Researcher: The target is the crAss001_48 related protein from Lactobacillus crispatus.

Target sequence: MDQLTREINDLQNEKDGLTGKIVNLDSYLMEHTLFIGHEKEYLRTQRSIMMSYVQMLDLRINELKQYQKKHN

Starting nanobody: QVQLVESGGGLVQAGGSLRLSCAASGRTFSIKYMGWFRQAPGKEREFVAAIVLRIGITYYADSVKGRFTISRDNAKNTVYLQMNSLKPEDTAVYYCAASTSRSFKGRDLGSYDYWGQGTQVTVSS

Predicted complex (target, then binder):
């Protein structure tokens, strides 16, 4: 397995893990009604940041796969 | 409980397109993600695509990426699979599946709690 294939697999595993964390956070926000201070606002912002991170992982994975296809 | 009903299968020539639909009913508020799987005769059921319903994150098998698009309409409790540039090797029974798990493992067949009956897709050359 070459280094490019390993990097692609690592990014996909990172996306899977991050997706699970987003689902957990989203479920928490849906199920809870009492939050300390501004924590609800902060958690909503955290969810948005994590979703943007997933989008970047997708772009990086797609770029590396296109490069791999072109130079194999 | 959750019931899933697939529709949209059929016979199409290579290079053609089909759109599959999967309508969910019952306790749909508990569903976290949905996916499409397919099974050709004599082969094991394999992952095609998945979507996390509330947040829209998608996954695709390498063999279909760029050709198939999974999407959702949460108001109708329905997911779609748009299949373009179809090939004879895409011939299979396509199954819709749903999971209530908060641990995303949407590429894993075993992570899905509910399954549809399947719809046949046949791609002729």
């Amino acid at each position: 397995m070459d280094q490019l294939t390993r990097e692609i697999n690592d990014l996909q595993n990172e996306k899977d893990g991050l997706t699970g964390k987003i689902v957990n956070l989203d479920s928490y926000l849906m199920e809870h009604t009492l939050f300390i201070g501004h924590e609800k606002e902060y958690l909503r912002t955290q969810r948005s940041i994590m979703m943007s991170y997933v989008q970047m992982l997708d772009l990086r994975i797609n770029e590396l796969k296109q490069y791999q296809k072109k130079h194999n | 409980q959750v019931q899933l009903v697939e529709s949209g299968g059929g016979l199409v020539q290579a290079g053609g397109s089909l759109r599959l639909s999967c309508a969910a009913s019952g306790r749909t508020f508990s569903i976290k993600y949905m996916g499409w799987f397919r099974q050709a005769p004599g082969k094991e059921r394999e992952f095609v695509a998945a979507i996390v319903l509330r947040i829209g994150i998608t996954y695709y098998a390498d063999s279909v990426k760029g050709r198939f698009t999974i999407s959702r309409d949460n108001a109708k409790n329905t997911v779609y699979l748009q299949m373009n540039s179809l090939k004879p090797e895409d011939t299979a029974v396509y199954y819709c599946a749903a999971s209530t798990s908060r641990s995303f493992k949407g590429r894993d067949l075993g992570s899905y709690d509910y399954w549809g009956q399947g719809t046949q897709v046949t791609v002729s050359s």

Modeller: All structures and outcomes here are computed predictions, plausible but untested by experiment.

Researcher: Numbering each chain sequentially, what does Arg54Lys/Ile57Arg in the binder's CDR2 do?

Modeller: Predicted affinity decreases sharply, so the starting design remains the incumbent. Originally, Arg54 forms a salt bridge with target Asp26, and Ile57 rests against target Thr19 and Val54. The variant cannot be placed reliably, but a charge at 57 may suit that largely nonpolar patch poorly.

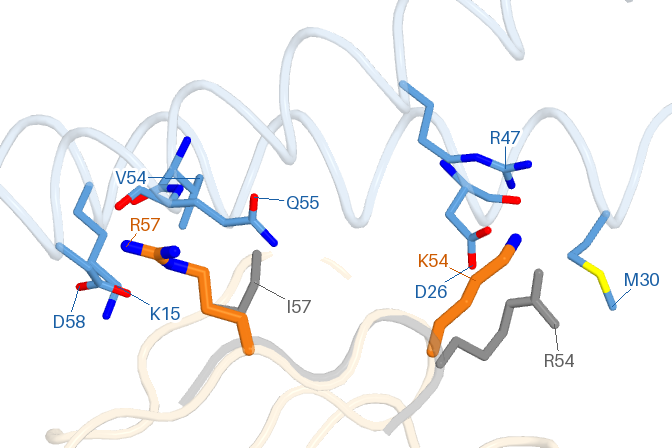
Arg54Lys/Ile57Arg overlaid on the earlier pose, with old side chains gray, new ones orange and target residues, including Asp26 and Val54, blue. These views use one predicted model apiece and draw its polar contacts as dashes; the description keeps to bonds found in a majority of the models.

Researcher: What about Arg54Phe/Phe104Tyr, spanning CDR2 and CDR3?

Modeller: It is expected to be a weaker binder and is dropped. Phe54 only grazes target Asp26, giving up the salt bridge and the contact with target Met30. Tyr104 keeps target Thr19 and adds Asp16, but that and gains elsewhere apparently cannot compensate.

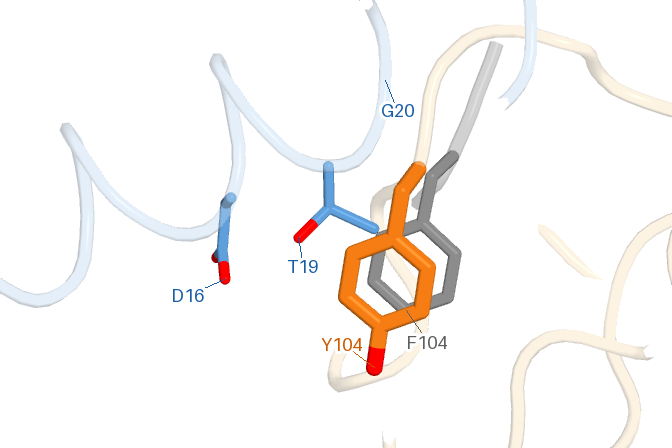
Phe104Tyr beside target Asp16, Thr19 and Gly20.

Researcher: And Lys32Thr/Ile55Leu, in CDR1 and CDR2?

Modeller: This variant is predicted to bind more tightly and becomes the incumbent. Leu55 retains isoleucine's contacts with target Ile22 and Met51 while also reaching Val23 and Asp26. Lys32 only brushes target Ser27, and Thr32 has no lasting contact. Leucine's shape may fit this helical surface better, but neither substitution is isolated.

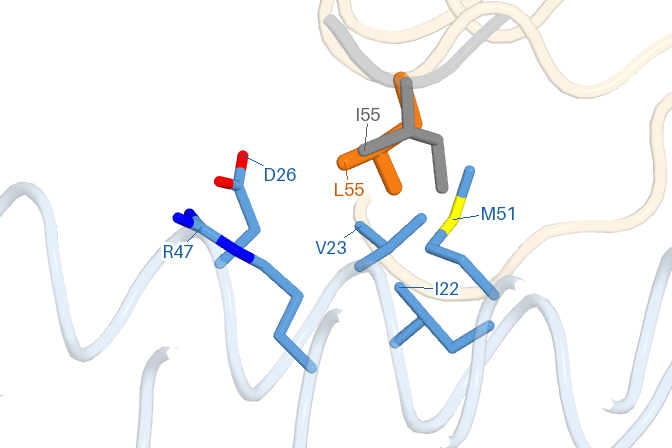
Ile55Leu among target Ile22, Val23, Asp26 and Met51.

Researcher: How does Ile57Lys/Thr58Ile fare?

Modeller: It is predicted to impair binding severely and is discarded. In the incumbent, Ile57 touches target Thr19, Met51 and Val54, while Thr58 makes a backbone hydrogen bond to target Lys15. No dependable arrangement emerges for the variant, again suggesting that positive charge is unwelcome at 57.

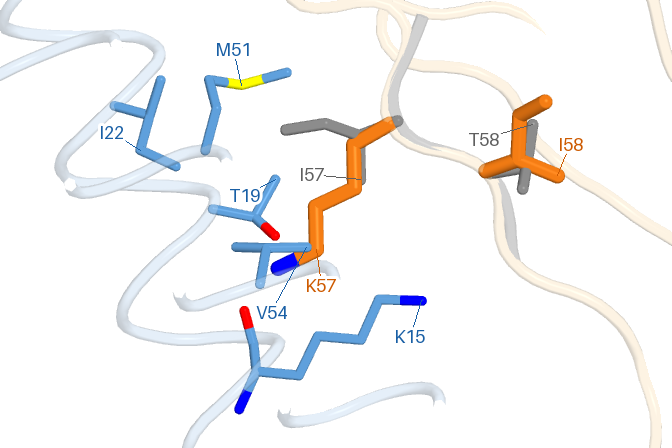
Ile57Lys/Thr58Ile overlaid on the earlier pose near target Lys15, Thr19, Met51 and Val54.

Researcher: What happens with Leu55Ile/Ile57Phe?

Modeller: Predicted affinity decreases greatly, and the incumbent stays. Ile55 retains only target Ile22, and Phe57 trades target Thr19 for Ile22. The hydrogen bonds from binder Thr58 and Tyr59 to target Lys15 disappear, perhaps because the bulky ring displaces the neighbouring backbone.

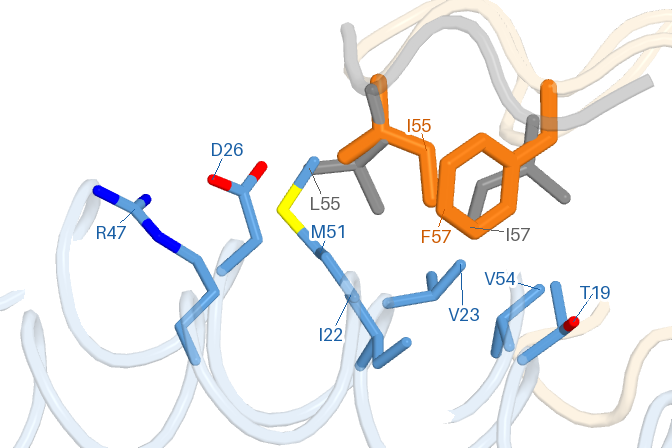
Leu55Ile/Ile57Phe with target Thr19, Ile22, Met51 and Val54.

Researcher: And Leu55Ile/Lys105Arg?

Modeller: Predicted affinity is essentially unchanged, so the incumbent stands. Ile55 keeps target Ile22 and Met51 but loses Val23 and Asp26, and neither side chain at CDR3 position 105 steadily engages the target. This cautions against crediting leucine alone for the earlier gain.

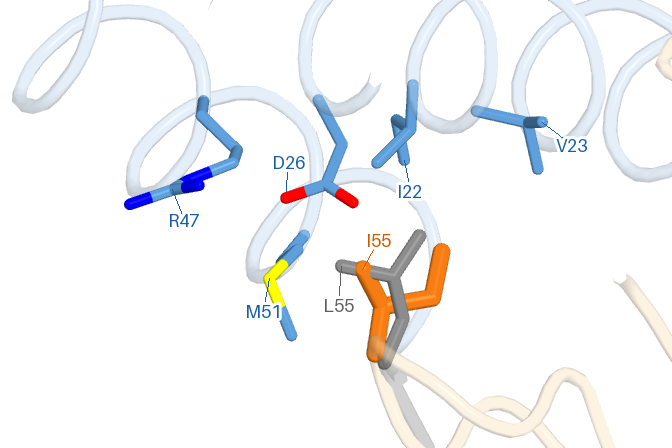
Leu55Ile near target Ile22, Val23, Asp26 and Met51.

Researcher: What does Arg54Asn/Tyr59Leu do in CDR2?

Modeller: The variant is predicted to bind far more weakly and is set aside. Asn54 cannot form the salt bridge to target Asp26. Tyr59 lies against target Lys15, Asp16 and Thr19 and hydrogen-bonds with them, whereas Leu59, with no ring or polar group, merely skims the area. Both losses probably matter.

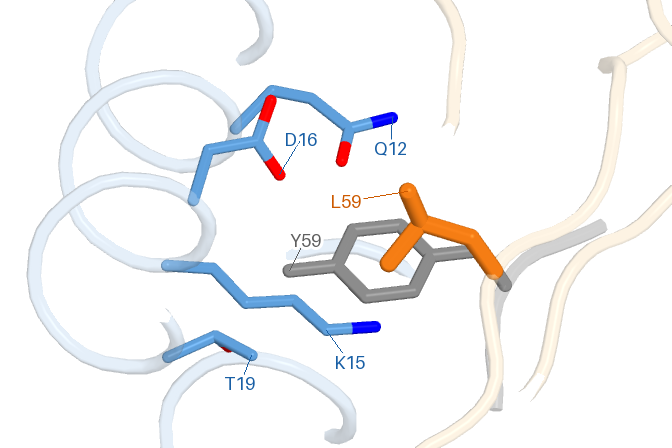
Tyr59Leu beside target Gln12, Lys15, Asp16 and Thr19.

Researcher: What about Tyr59Trp/Phe104His?

Modeller: It is expected to be a much stronger binder and becomes the incumbent. Trp59 lies against target Lys15 and Thr19, keeping only tyrosine's hydrogen bond to Asp16. His104 gives up phenylalanine's contact with target Thr19, which binder Tyr33 now touches, and binder Arg102 gains a hydrogen bond to target Ser27. The indole plausibly helps by combining a broad surface with a hydrogen-bond donor, though histidine may contribute too.

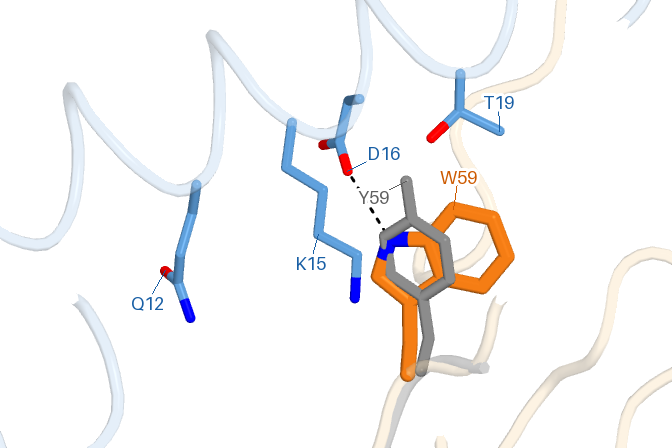
Tyr59Trp beside target Gln12, Lys15, Asp16 and Thr19.

Researcher: How about Val52Phe/Arg107Ser, in CDR2 and CDR3?

Modeller: Predicted affinity decreases steeply, so neither is kept. Ser107 loses arginine's salt bridge to target Asp16 and its contact with Gln12. Phe52 presses on target Val23, which valine only brushes, but the binder shifts and its Leu55 leaves target Ile22 and Val23. Lost charge pairing and crowding could both contribute.

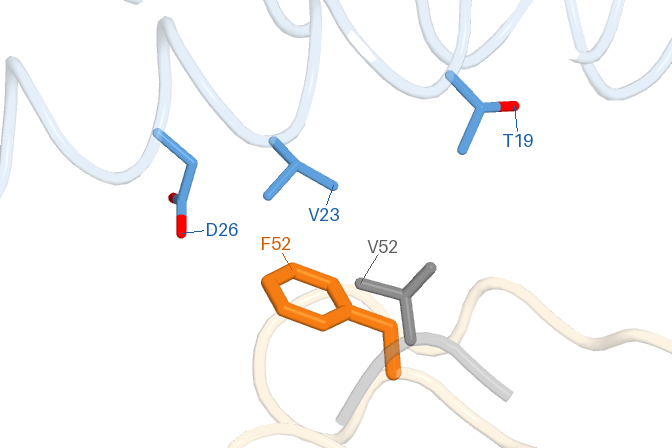
Val52Phe near target Thr19, Val23 and Asp26.

Researcher: And Trp59Gln/Arg102Asn?

Modeller: This is expected to be a much weaker binder, leaving the incumbent in place. Gln59 still hydrogen-bonds to target Asp16 but loses the packing against Lys15 and Thr19, suggesting that the ring matters. In CDR3, Asn102 hydrogen-bonds to target Asn24 while forfeiting arginine's links to target Ser27 and Glu31.

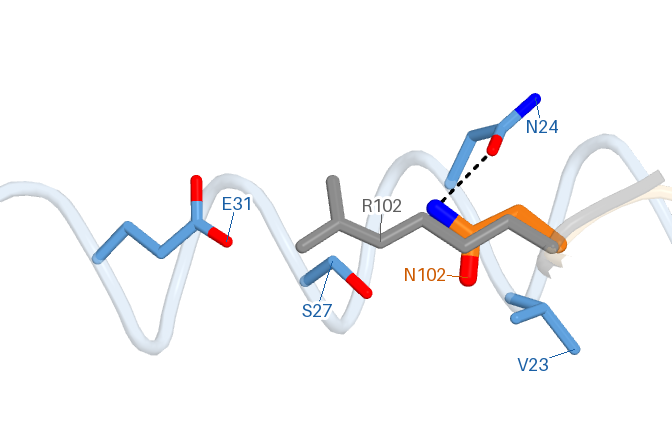
Arg102Asn with target Val23, Asn24, Ser27 and Glu31.

Researcher: What comes of Thr58Val/Leu109Glu?

Modeller: Predicted affinity stays about level, and the incumbent is retained. Val58 preserves the hydrogen bond to target Lys15, which uses the backbone and so should not need threonine's hydroxyl. CDR3 position 109 makes no persistent contact either way.

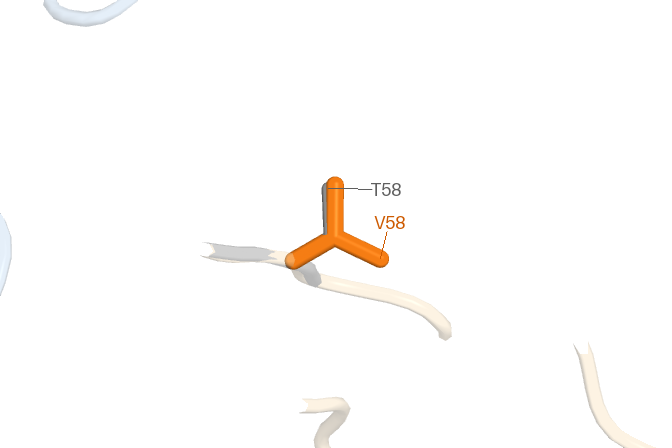
Thr58Val, with no target residue close enough to draw.

Researcher: What about Leu55Phe/Arg107Val?

Modeller: The pair is predicted to impair binding greatly and is dropped. Phe55 exchanges target Val23 for Arg47, while Val107 loses target Gln12 and the Asp16 salt bridge. Removing Arg107 again looks costly, although added bulk at 55 may share the blame.

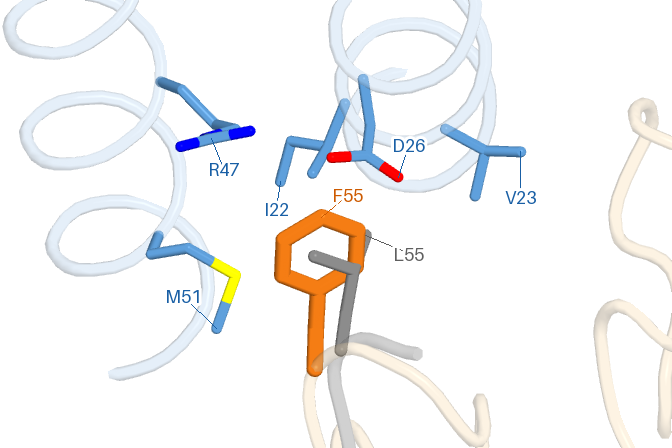
Leu55Phe among target Ile22, Val23, Arg47 and Met51.

Researcher: And Ser103Lys/His104Phe in CDR3?

Modeller: It is predicted to bind more weakly, so the incumbent stays. Lys103 loses serine's faint contact with target Asn24. Phe104 regains target Thr19, but binder Tyr33 loses it, and binder Arg102 loses its hydrogen bond to target Ser27. Phenylalanine may compete with Tyr33 for that surface.

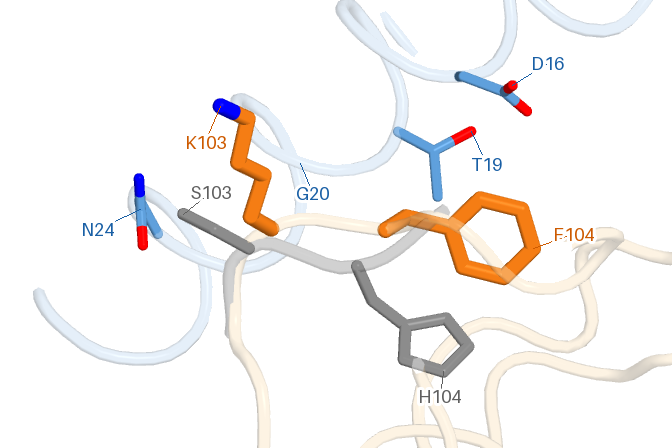
Ser103Lys/His104Phe near target Asp16, Thr19, Gly20 and Asn24.

Researcher: How does Arg54Ser/Arg102Asp fare?

Modeller: Predicted affinity decreases sharply, and the variant is discarded. The salt bridges to target Asp26 and Glu31 vanish, and Asp102 brings negative charge to a position that previously paired with an acid. New contacts from binder His104 apparently cannot make up the difference.

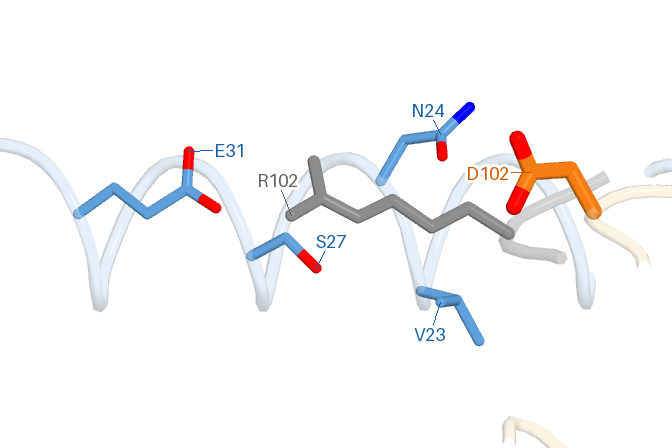
Arg102Asp with target Val23, Asn24, Ser27 and Glu31.

Researcher: What does Arg54Ile/Leu55Tyr do?

Modeller: It is expected to be a far weaker binder and is not kept. Its placement is too uncertain to assign contacts. Isoleucine cannot replace arginine's pairing with target Asp26, and tyrosine may be too large for leucine's place by target Ile22 and Met51.

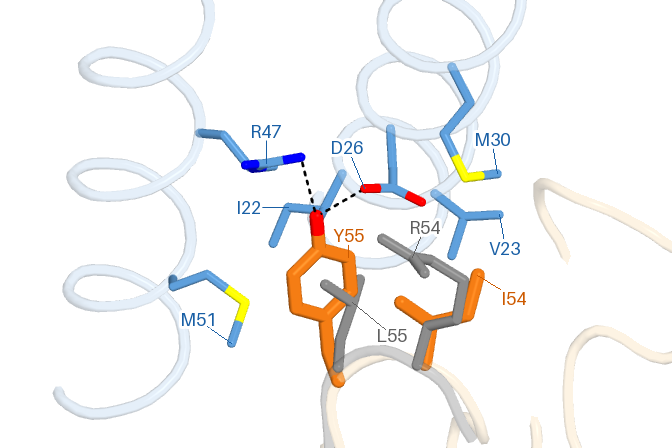
Arg54Ile/Leu55Tyr overlaid on the earlier pose near target Ile22, Asp26, Met30 and Met51.

Researcher: And Ser99Ile/Ser111Ala in CDR3?

Modeller: This pair is predicted to improve binding and is carried forward. Neither position steadily touches the target before or after. Binder Thr32 and Val52 settle against target Val23, while binder Arg102 loses target Val23 and Ser27. The contacts do not clearly explain the gain, which might reflect altered loop shape.

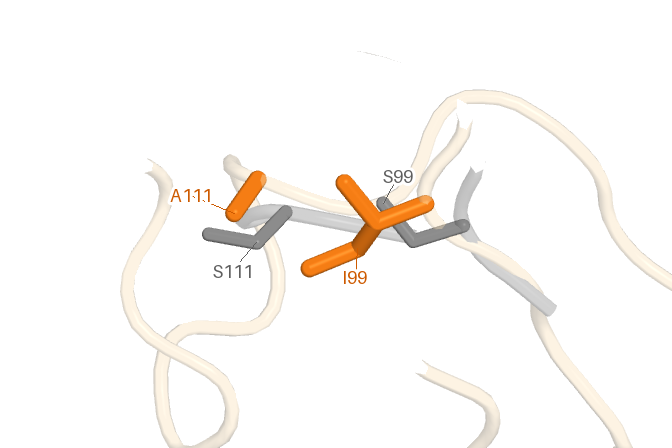
Ser99Ile/Ser111Ala, with no target residue close enough to draw.

Researcher: Which design is best overall?

Modeller: That incumbent, carrying Lys32Thr/Ile55Leu/Tyr59Trp/Ser99Ile/Phe104His/Ser111Ala. It is predicted to bind much more tightly than the starting nanobody, with a confidently modelled interface.

Its sequence: QVQLVESGGGLVQAGGSLRLSCAASGRTFSITYMGWFRQAPGKEREFVAAIVLRLGITWYADSVKGRFTISRDNAKNTVYLQMNSLKPEDTAVYYCAAITSRSHKGRDLGAYDYWGQGTQVTVSS

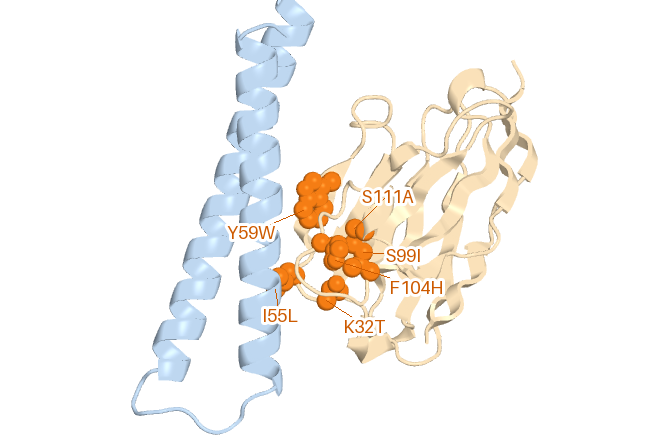
The whole final complex, with the target pale blue, the binder pale orange and side chains that differ from the start as orange spheres.

Researcher: What does this target want from a binder?

Modeller: The predictions favor an interface centred on CDR2. Binder positions 55 and 57 suit medium-sized aliphatic side chains, leucine or isoleucine at 55 and isoleucine at 57, against the patch around target Ile22, Met51 and Val54. Position 59 suits a hydrogen-bonding aromatic, tryptophan in the best design, covering target Lys15 and Thr19 and bonding to Asp16. On either side, binder Arg54 and Arg107 pair with target Asp26 and Asp16.

Binder Thr32, Tyr33 and Val52 add packing around target Val23, position 58 contributes through its backbone, and framework Asp62 pairs with target Lys65. Binder Arg102 is less certain, since variants replacing it fare poorly, yet it is not among the final contacts.

Because substitutions come in pairs, individual effects remain inferences. Still, the predictions argue against removing Arg54 or Arg107, putting positive charge at 57, losing the ring at 59, or crowding 52, 55 or 57 with aromatics.